Q: The target is the antirestriction protein ArdA from Corynebacterium cystitidis: MTWELMAFDPAAVPCSTYEDVAEWKNRAMHDPSYRGEESERANNFYLDLSEKFPAFNPDEADEEELDAMIEASDEVLLYDDLFVDYVADADYVYGWFGYGLAEKVEAFAREKAKELGLAYFDVNECTITMPDGSVLKK

The starting binder is a nanobody: QVQLVESGGGLVQPGGSLRLSCVASGFTLSGYIINWFRQAPGKEREFVAGVYEILDLTYYADSVKGRFTVSRDDAKNTVYLQMNSLKPEDTGVYYCKRRAGRKEPDLWGQGTQVTVSS

Structure prediction before any mutation:
Amino acid sequence: MTWELMAFDPAAVPCSTYEDVAEWKNRAMHDPSYRGEESERANNFYLDLSEKFPAFNPDEADEEELDAMIEASDEVLLYDDLFVDYVADADYVYGWFGYGLAEKVEAFAREKAKELGLAYFDVNECTITMPDGSVLKK
Amino acid sequence: QVQLVESGGGLVQPGGSLRLSCVASGFTLSGYIINWFRQAPGKEREFVAGVYEILDLTYYADSVKGRFTVSRDDAKNTVYLQMNSLKPEDTGVYYCKRRAGRKEPDLWGQGTQVTVSS
């Protein structure tokens, strides 16, 4: 089970309402014919986020390294708590994170999205924070 | 120009100590998973120790636990490996590694030789 976020370029996405964005998100992520307009801001968000929180798949990690990390946590962490993965596309970045990382990732990602002028879609709370600070709700 | 450079290796007697440094340039170490690996002649690289700052974890292979300590100095952009109670079995080239993104290879240093011999 993962914590999820999305950042997208509101100049490239129909985003007057939460429902507009939710419909766009479904197309962008599932329609193989979808072609977004390239966004330097979205790309910079991906580069900054993935530099700070590099992709990490526990199933592909060095086994002794992973066992040592879990042991050092006094068995509080589970394998899935360390998971990080991304999809970066022309006008958005979508991320999956283990719950052990979620609070720190959220704080960094919200600030970075604001800095870069991107909208931040909190998939878990069903809210979208626009660059001007306004919030679209389900 | 992103790189890691290890130093501090050398020849030491059994029971001695060494402190290795891994200096990063071209990026800031803070937040990354940084690991130490070692490779003895004729063997595969093996995990030694690591640090994951975001989770406030330091972690160690069973073979070095209690003898080695990893630490960081963010002001110097450096990770250290303090090696105490060294044994001949600790002989090898020690590498530091930064985990890269999903499709990028890990970033490795060039290594520093540690030889534990009477």

Where is the site?

A: It spans target helices and loops, mixing hydrophobic residues such as Phe56, Met69 and Leu101 with acidic ones such as Glu51 and Glu65. Numbering is sequential along each chain, without an antibody scheme. All structures and effects on binding here are computed, not measured.

Q: Binder Gly101, in CDR3, has no steady target contact. Determine whether binding rises after G101D.

A: No, predicted binding stays flat. The aspartate only grazes the target's Tyr46, Ser50, Pro54 and Ala55, probably too lightly to matter. The starting design remains the template, the best so far, on which each candidate is built.

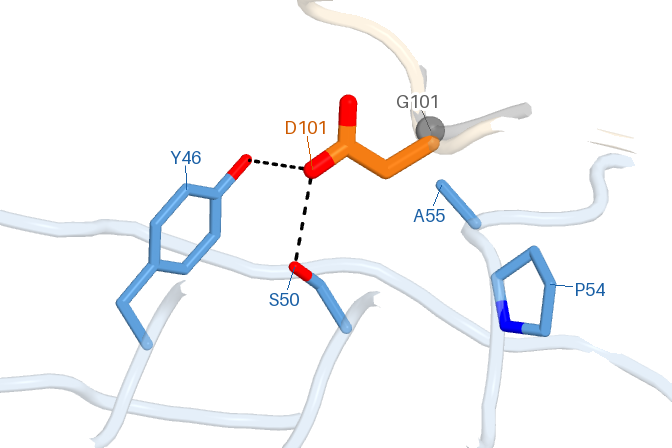
G101D near target Tyr46, Ser50, Pro54 and Ala55, with the old side chain gray, the new one orange and target residues blue. Each close-up shows one of several predicted models, with close polar atoms joined by dashes; some don't hold up in repeat predictions, and the text doesn't count them.

Q: Binder Thr58, in CDR2, just brushes target Ala72. True or false: T58L weakens binding.

A: False; modelled binding barely shifts. Leucine is equally marginal against that alanine, so its extra hydrophobic surface seems to go unused.

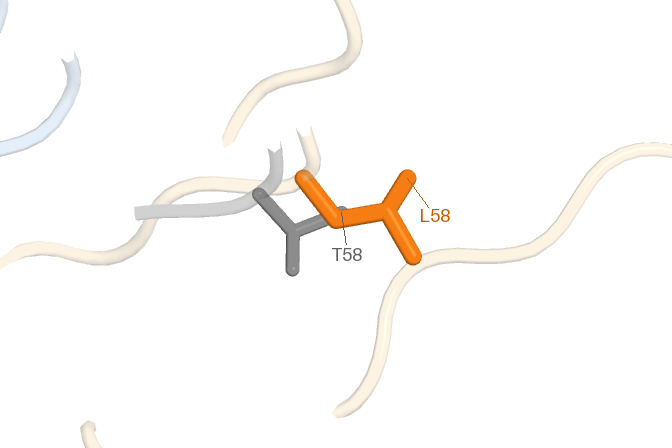
T58L, with no target residue close enough to be drawn.

Q: Binder Leu57, also in CDR2, rests against target Ala72 and Ser73. Does L57F make the nanobody a weaker binder?

A: Yes, it is predicted to be weaker. Phenylalanine meets the target's Met69, Ala72 and Leu77 but leaves Ser73. The rigid ring may fit this surface less comfortably than leucine.

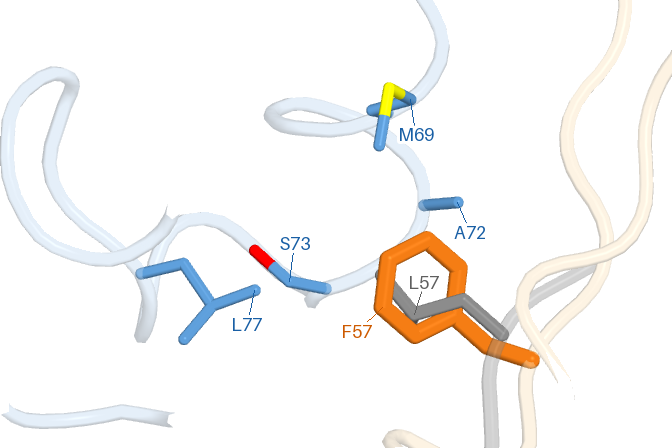
L57F with target Met69, Ala72, Ser73 and Leu77.

Q: Binder Tyr32, in CDR1, lies against target Glu51 and hydrogen-bonds to it. Summarise the binding consequence of Y32E.

A: Essentially unaltered binding is predicted. The hydrogen bond gives way to two neighbouring negative charges, which looks unfavorable, so the contacts don't explain the tolerance.

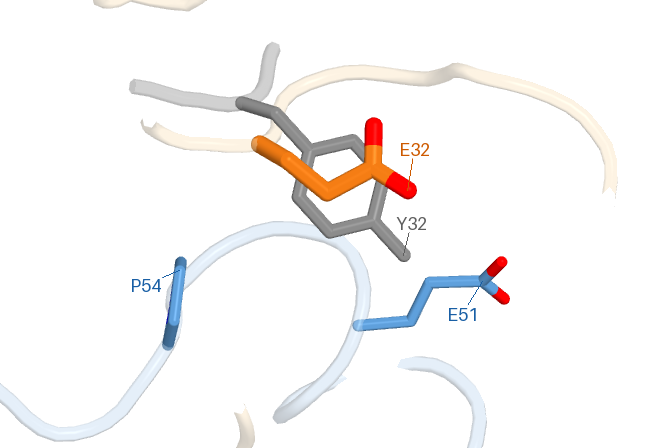
Y32E with target Glu51 and Pro54.

Q: Binder Arg99, in CDR3, leans on target Phe56 and forms a salt bridge with Glu65. Determine whether binding rises after R99L.

A: Yes, predicted binding rises, and this candidate becomes the template. Leucine sits against the target's Glu65 and Leu66, and the pose shifts. Binder Thr28 takes over from Tyr32 at target Glu51, binder Ile33 reaches target Met69, and binder Asn35 loses its hydrogen bond to target Glu65. A compact nonpolar side chain may let the whole face settle better, outweighing the lost salt bridge.

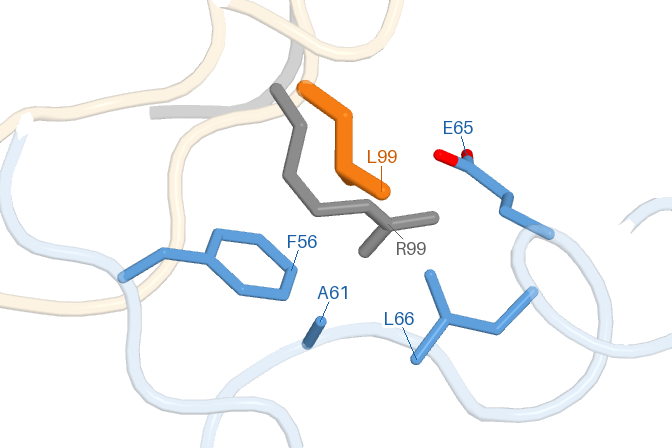
R99L, with the old binder laid onto the new pose, beside target Phe56, Ala61, Glu65 and Leu66.

Q: Binder Tyr59, in CDR2, contacts target Ala68 and Met69. True or false: Y59F makes a weaker binder.

A: False, it is modelled as stronger, and the mutation joins R99L in the template. Without its hydroxyl, the ring lies against the target's Met69, Ala72, Ser73 and Leu77, a largely nonpolar patch that plausibly suits it better. Binder Ile33 gains target Leu82 and binder Asn35 regains its hydrogen bond, although binder Tyr52 and Leu55 lose some packing.

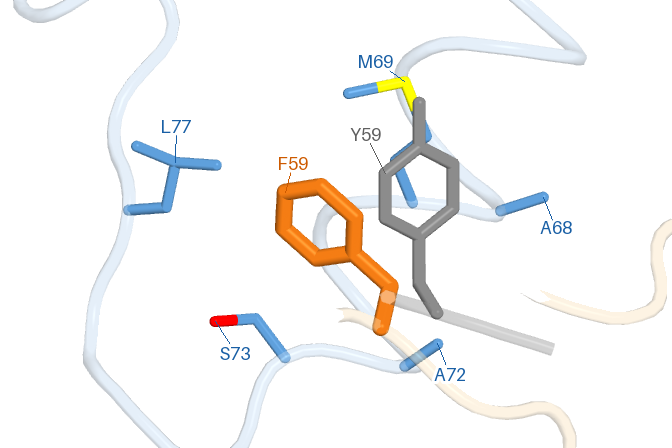
Y59F with target Ala68, Met69, Ala72, Ser73 and Leu77.

Q: Binder Ala100, in CDR3, skims target Phe56 and Ala61. Does A100G weaken binding?

A: No, computed binding is about the same, and the template stays. Glycine skims the same residues, suggesting that the methyl group contributes little here.

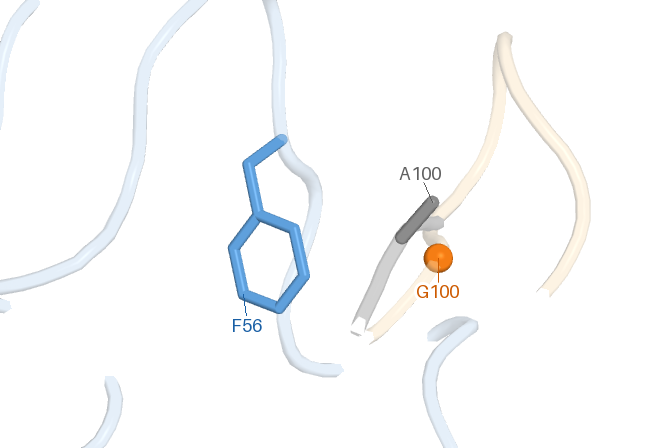
A100G with target Phe56.

Q: In this template, binder Tyr32 rests on target Pro54. Summarise the effect of Y32R.

A: Reduced binding is predicted. Arginine keeps the proline contact and adds a salt bridge to target Glu51. Changes elsewhere may outweigh that: binder Leu99 loses target Leu66, and binder Asp106 comes near the like-charged target Glu65.

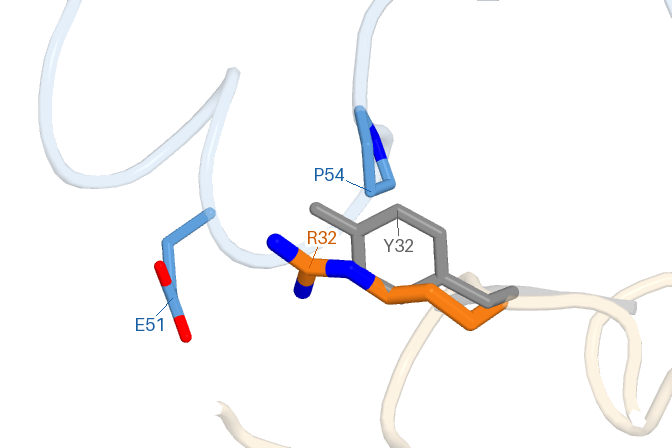
Y32R with target Glu51 and Pro54.

Q: Binder Leu55, in CDR2, sits against target Gly100 and Leu101. Determine whether binding rises after L55N.

A: No, it is expected to fall. Asparagine keeps both contacts and hydrogen-bonds to the backbone of target Asp81 and Leu101, but binder Thr28 and Ile54 lose their hydrogen bonds to the target. The new bonds may not repay the cost of removing water from a polar amide.

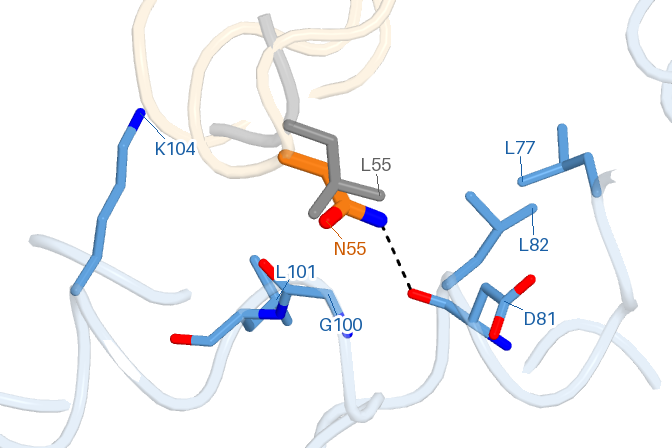
L55N with target Leu77, Asp81, Leu82, Gly100, Leu101 and Lys104.

Q: Binder Asn35, in CDR1, hydrogen-bonds to target Glu65 and touches Met69, while binder Phe59 covers target Met69, Ala72, Ser73 and Leu77. True or false: N35F/F59Y weakens binding.

A: True, predicted binding becomes far weaker. The ring at 35 touches target Glu65 but cannot replace the hydrogen bond, and the tyrosine trades target Ser73 and Leu77 for Ala68. Binder Phe47, in the framework, also loses packing. Undoing Y59F probably hurts, but the two mutations' shares can't be separated.

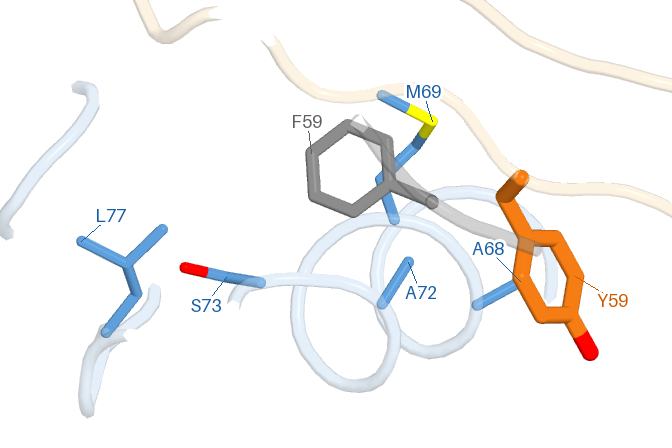
F59Y with target Ala68, Met69, Ala72, Ser73 and Leu77.

Q: Binder Gly101 now lightly brushes target Phe56 and Glu60. Does G101R make a weaker binder?

A: Yes, far weaker in the prediction. Arginine lies on the target's Pro54 and Phe56 and hydrogen-bonds to the backbone of Pro54 and Ala55. Binder Ile33 loses target Leu82, but the contacts don't readily explain so large a drop.

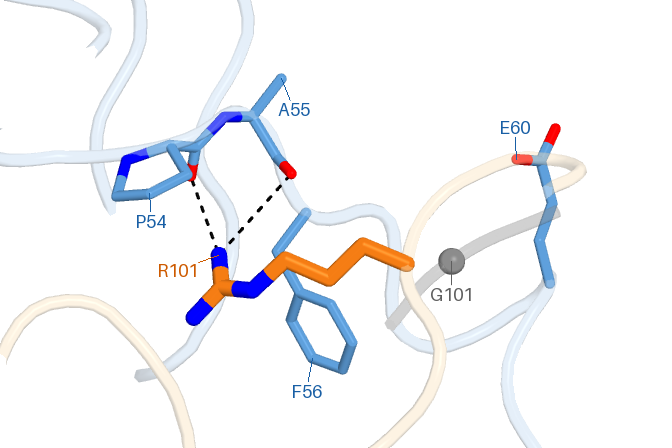
G101R with target Pro54, Ala55, Phe56 and Glu60.

Q: Binder Ile33, in CDR1, nestles among target Phe56, Met69 and Leu82. Summarise the binding consequence of I33L.

A: Greatly reduced binding is predicted. Leucine keeps the first two contacts but loses Leu82. Since the two side chains are the same size, the position of the branch seems to matter.

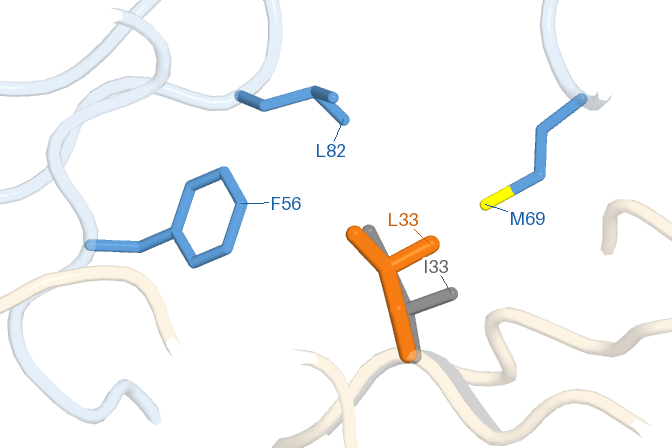
I33L with target Phe56, Met69 and Leu82.

Q: Starting from that same isoleucine and its three partners, determine whether binding rises after I33F.

A: No, modelled binding falls. The ring reaches all three, but binder Phe47 loses target Ala68, and binder Tyr52 loses target Leu82. The added bulk may disturb neighbouring packing.

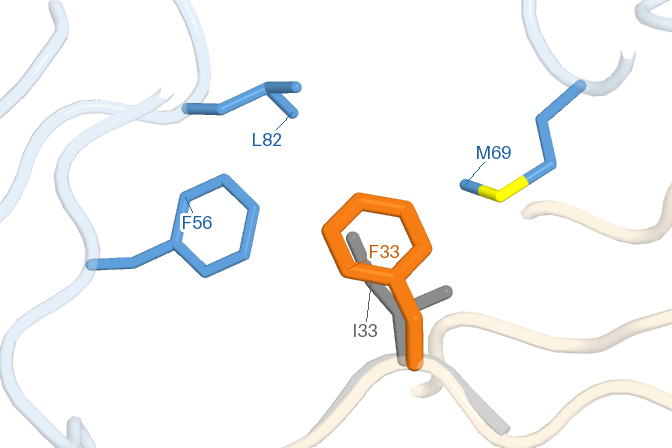
I33F with target Phe56, Met69 and Leu82.

Q: Binder Tyr32 rests on target Pro54, and binder Ala100 skims target Phe56 and Ala61. True or false: Y32R/A100L weakens binding.

A: False; predicted binding hardly moves, and the template stays. Arginine keeps target Pro54 and makes a salt bridge and a backbone hydrogen bond with Glu51, while leucine only grazes target Phe56, Ala61 and Asp62. A100L appears to offset the cost of Y32R alone, though its contacts don't show how.

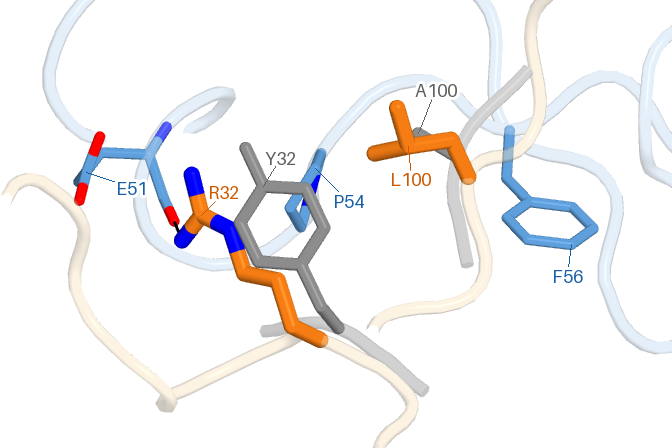
Y32R/A100L with target Glu51, Pro54 and Phe56.

Q: Binder Ala100 and Gly101 make only glancing contact around target Phe56, Glu60 and Ala61. Does A100G/G101D make a weaker binder?

A: No, a stronger one is predicted, and both mutations enter the template. The aspartate lies against target Phe56 and Glu60, despite the latter's like charge, and hydrogen-bonds to the backbone of target Asn57. The backbone of binder Arg102 also bonds to target Glu60. Each mutation alone is about neutral, although for G101D that is on the starting design. Glycine's flexibility may help position the aspartate, but the earlier pose shift could also contribute.

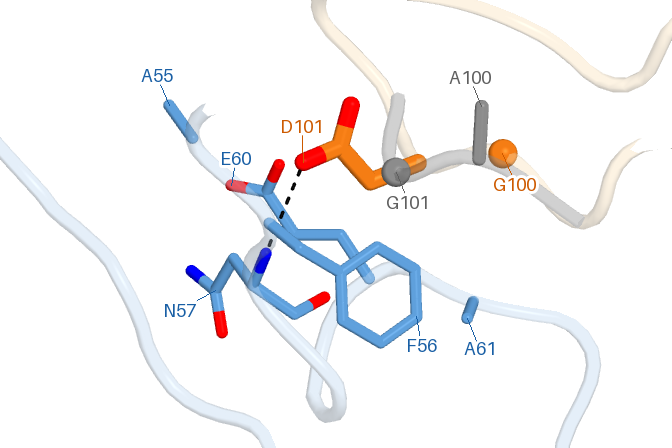
A100G/G101D with target Ala55, Phe56, Asn57, Glu60 and Ala61.

Q: Binder Ile33 now contacts target Met69 and Leu82. Summarise the effect of I33H.

A: Sharply reduced binding is predicted. Histidine touches target Phe56, Glu65 and Met69 and hydrogen-bonds to Glu65, but leaves Leu82. The pose shifts, and binder Thr28, Asn35 and Phe37 each lose a contact. A polar ring seems a poor match for this hydrophobic spot.

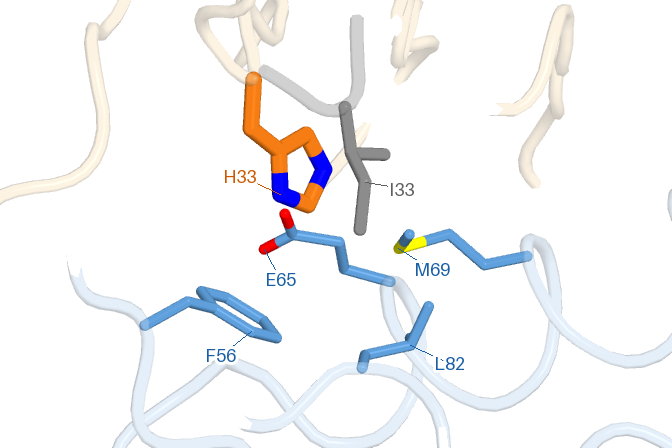
I33H with target Phe56, Glu65, Met69 and Leu82.

Q: Which design is best overall?

A: The one carrying Y59F/R99L/A100G/G101D, predicted to bind far better than the start, with a confidently modelled interface: QVQLVESGGGLVQPGGSLRLSCVASGFTLSGYIINWFRQAPGKEREFVAGVYEILDLTFYADSVKGRFTVSRDDAKNTVYLQMNSLKPEDTGVYYCKRLGDRKEPDLWGQGTQVTVSS

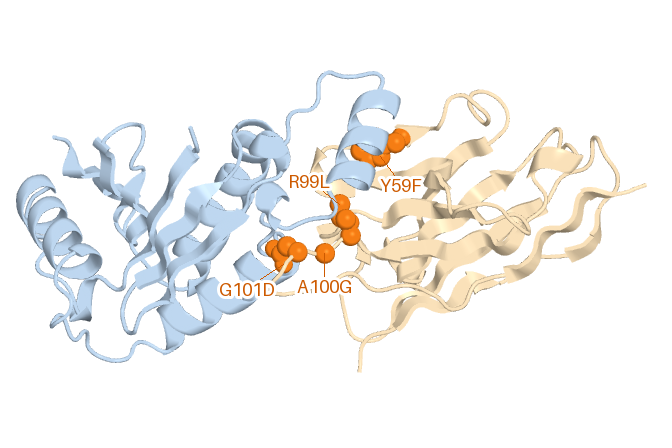
The final complex, with the target pale blue, the binder pale orange and side chains that differ from the start as orange spheres.

Q: What does this target want from a binder?

A: The predictions favor closely fitted nonpolar side chains, despite the site's acidity. Binder Ile33 meets target Met69 and Leu82, binder Phe59 covers target Met69 and Leu77, and binder Leu99 lies by target Phe56 and Leu66. Leucines at binder positions 55 and 57 extend that surface.

Around it, binder Thr28 hydrogen-bonds to target Glu51, and binder Asn35 and Lys97 engage target Glu65. In CDR3, Gly100 together with Asp101 is favored, reaching the target's backbone at Asn57.

The predictions disfavor leucine, phenylalanine or histidine at binder position 33, asparagine at 55, phenylalanine at 57, arginine at 101, Y32R alone and N35F/F59Y. An added salt bridge or hydrogen bond often fails to help when existing hydrophobic contacts are lost along with it.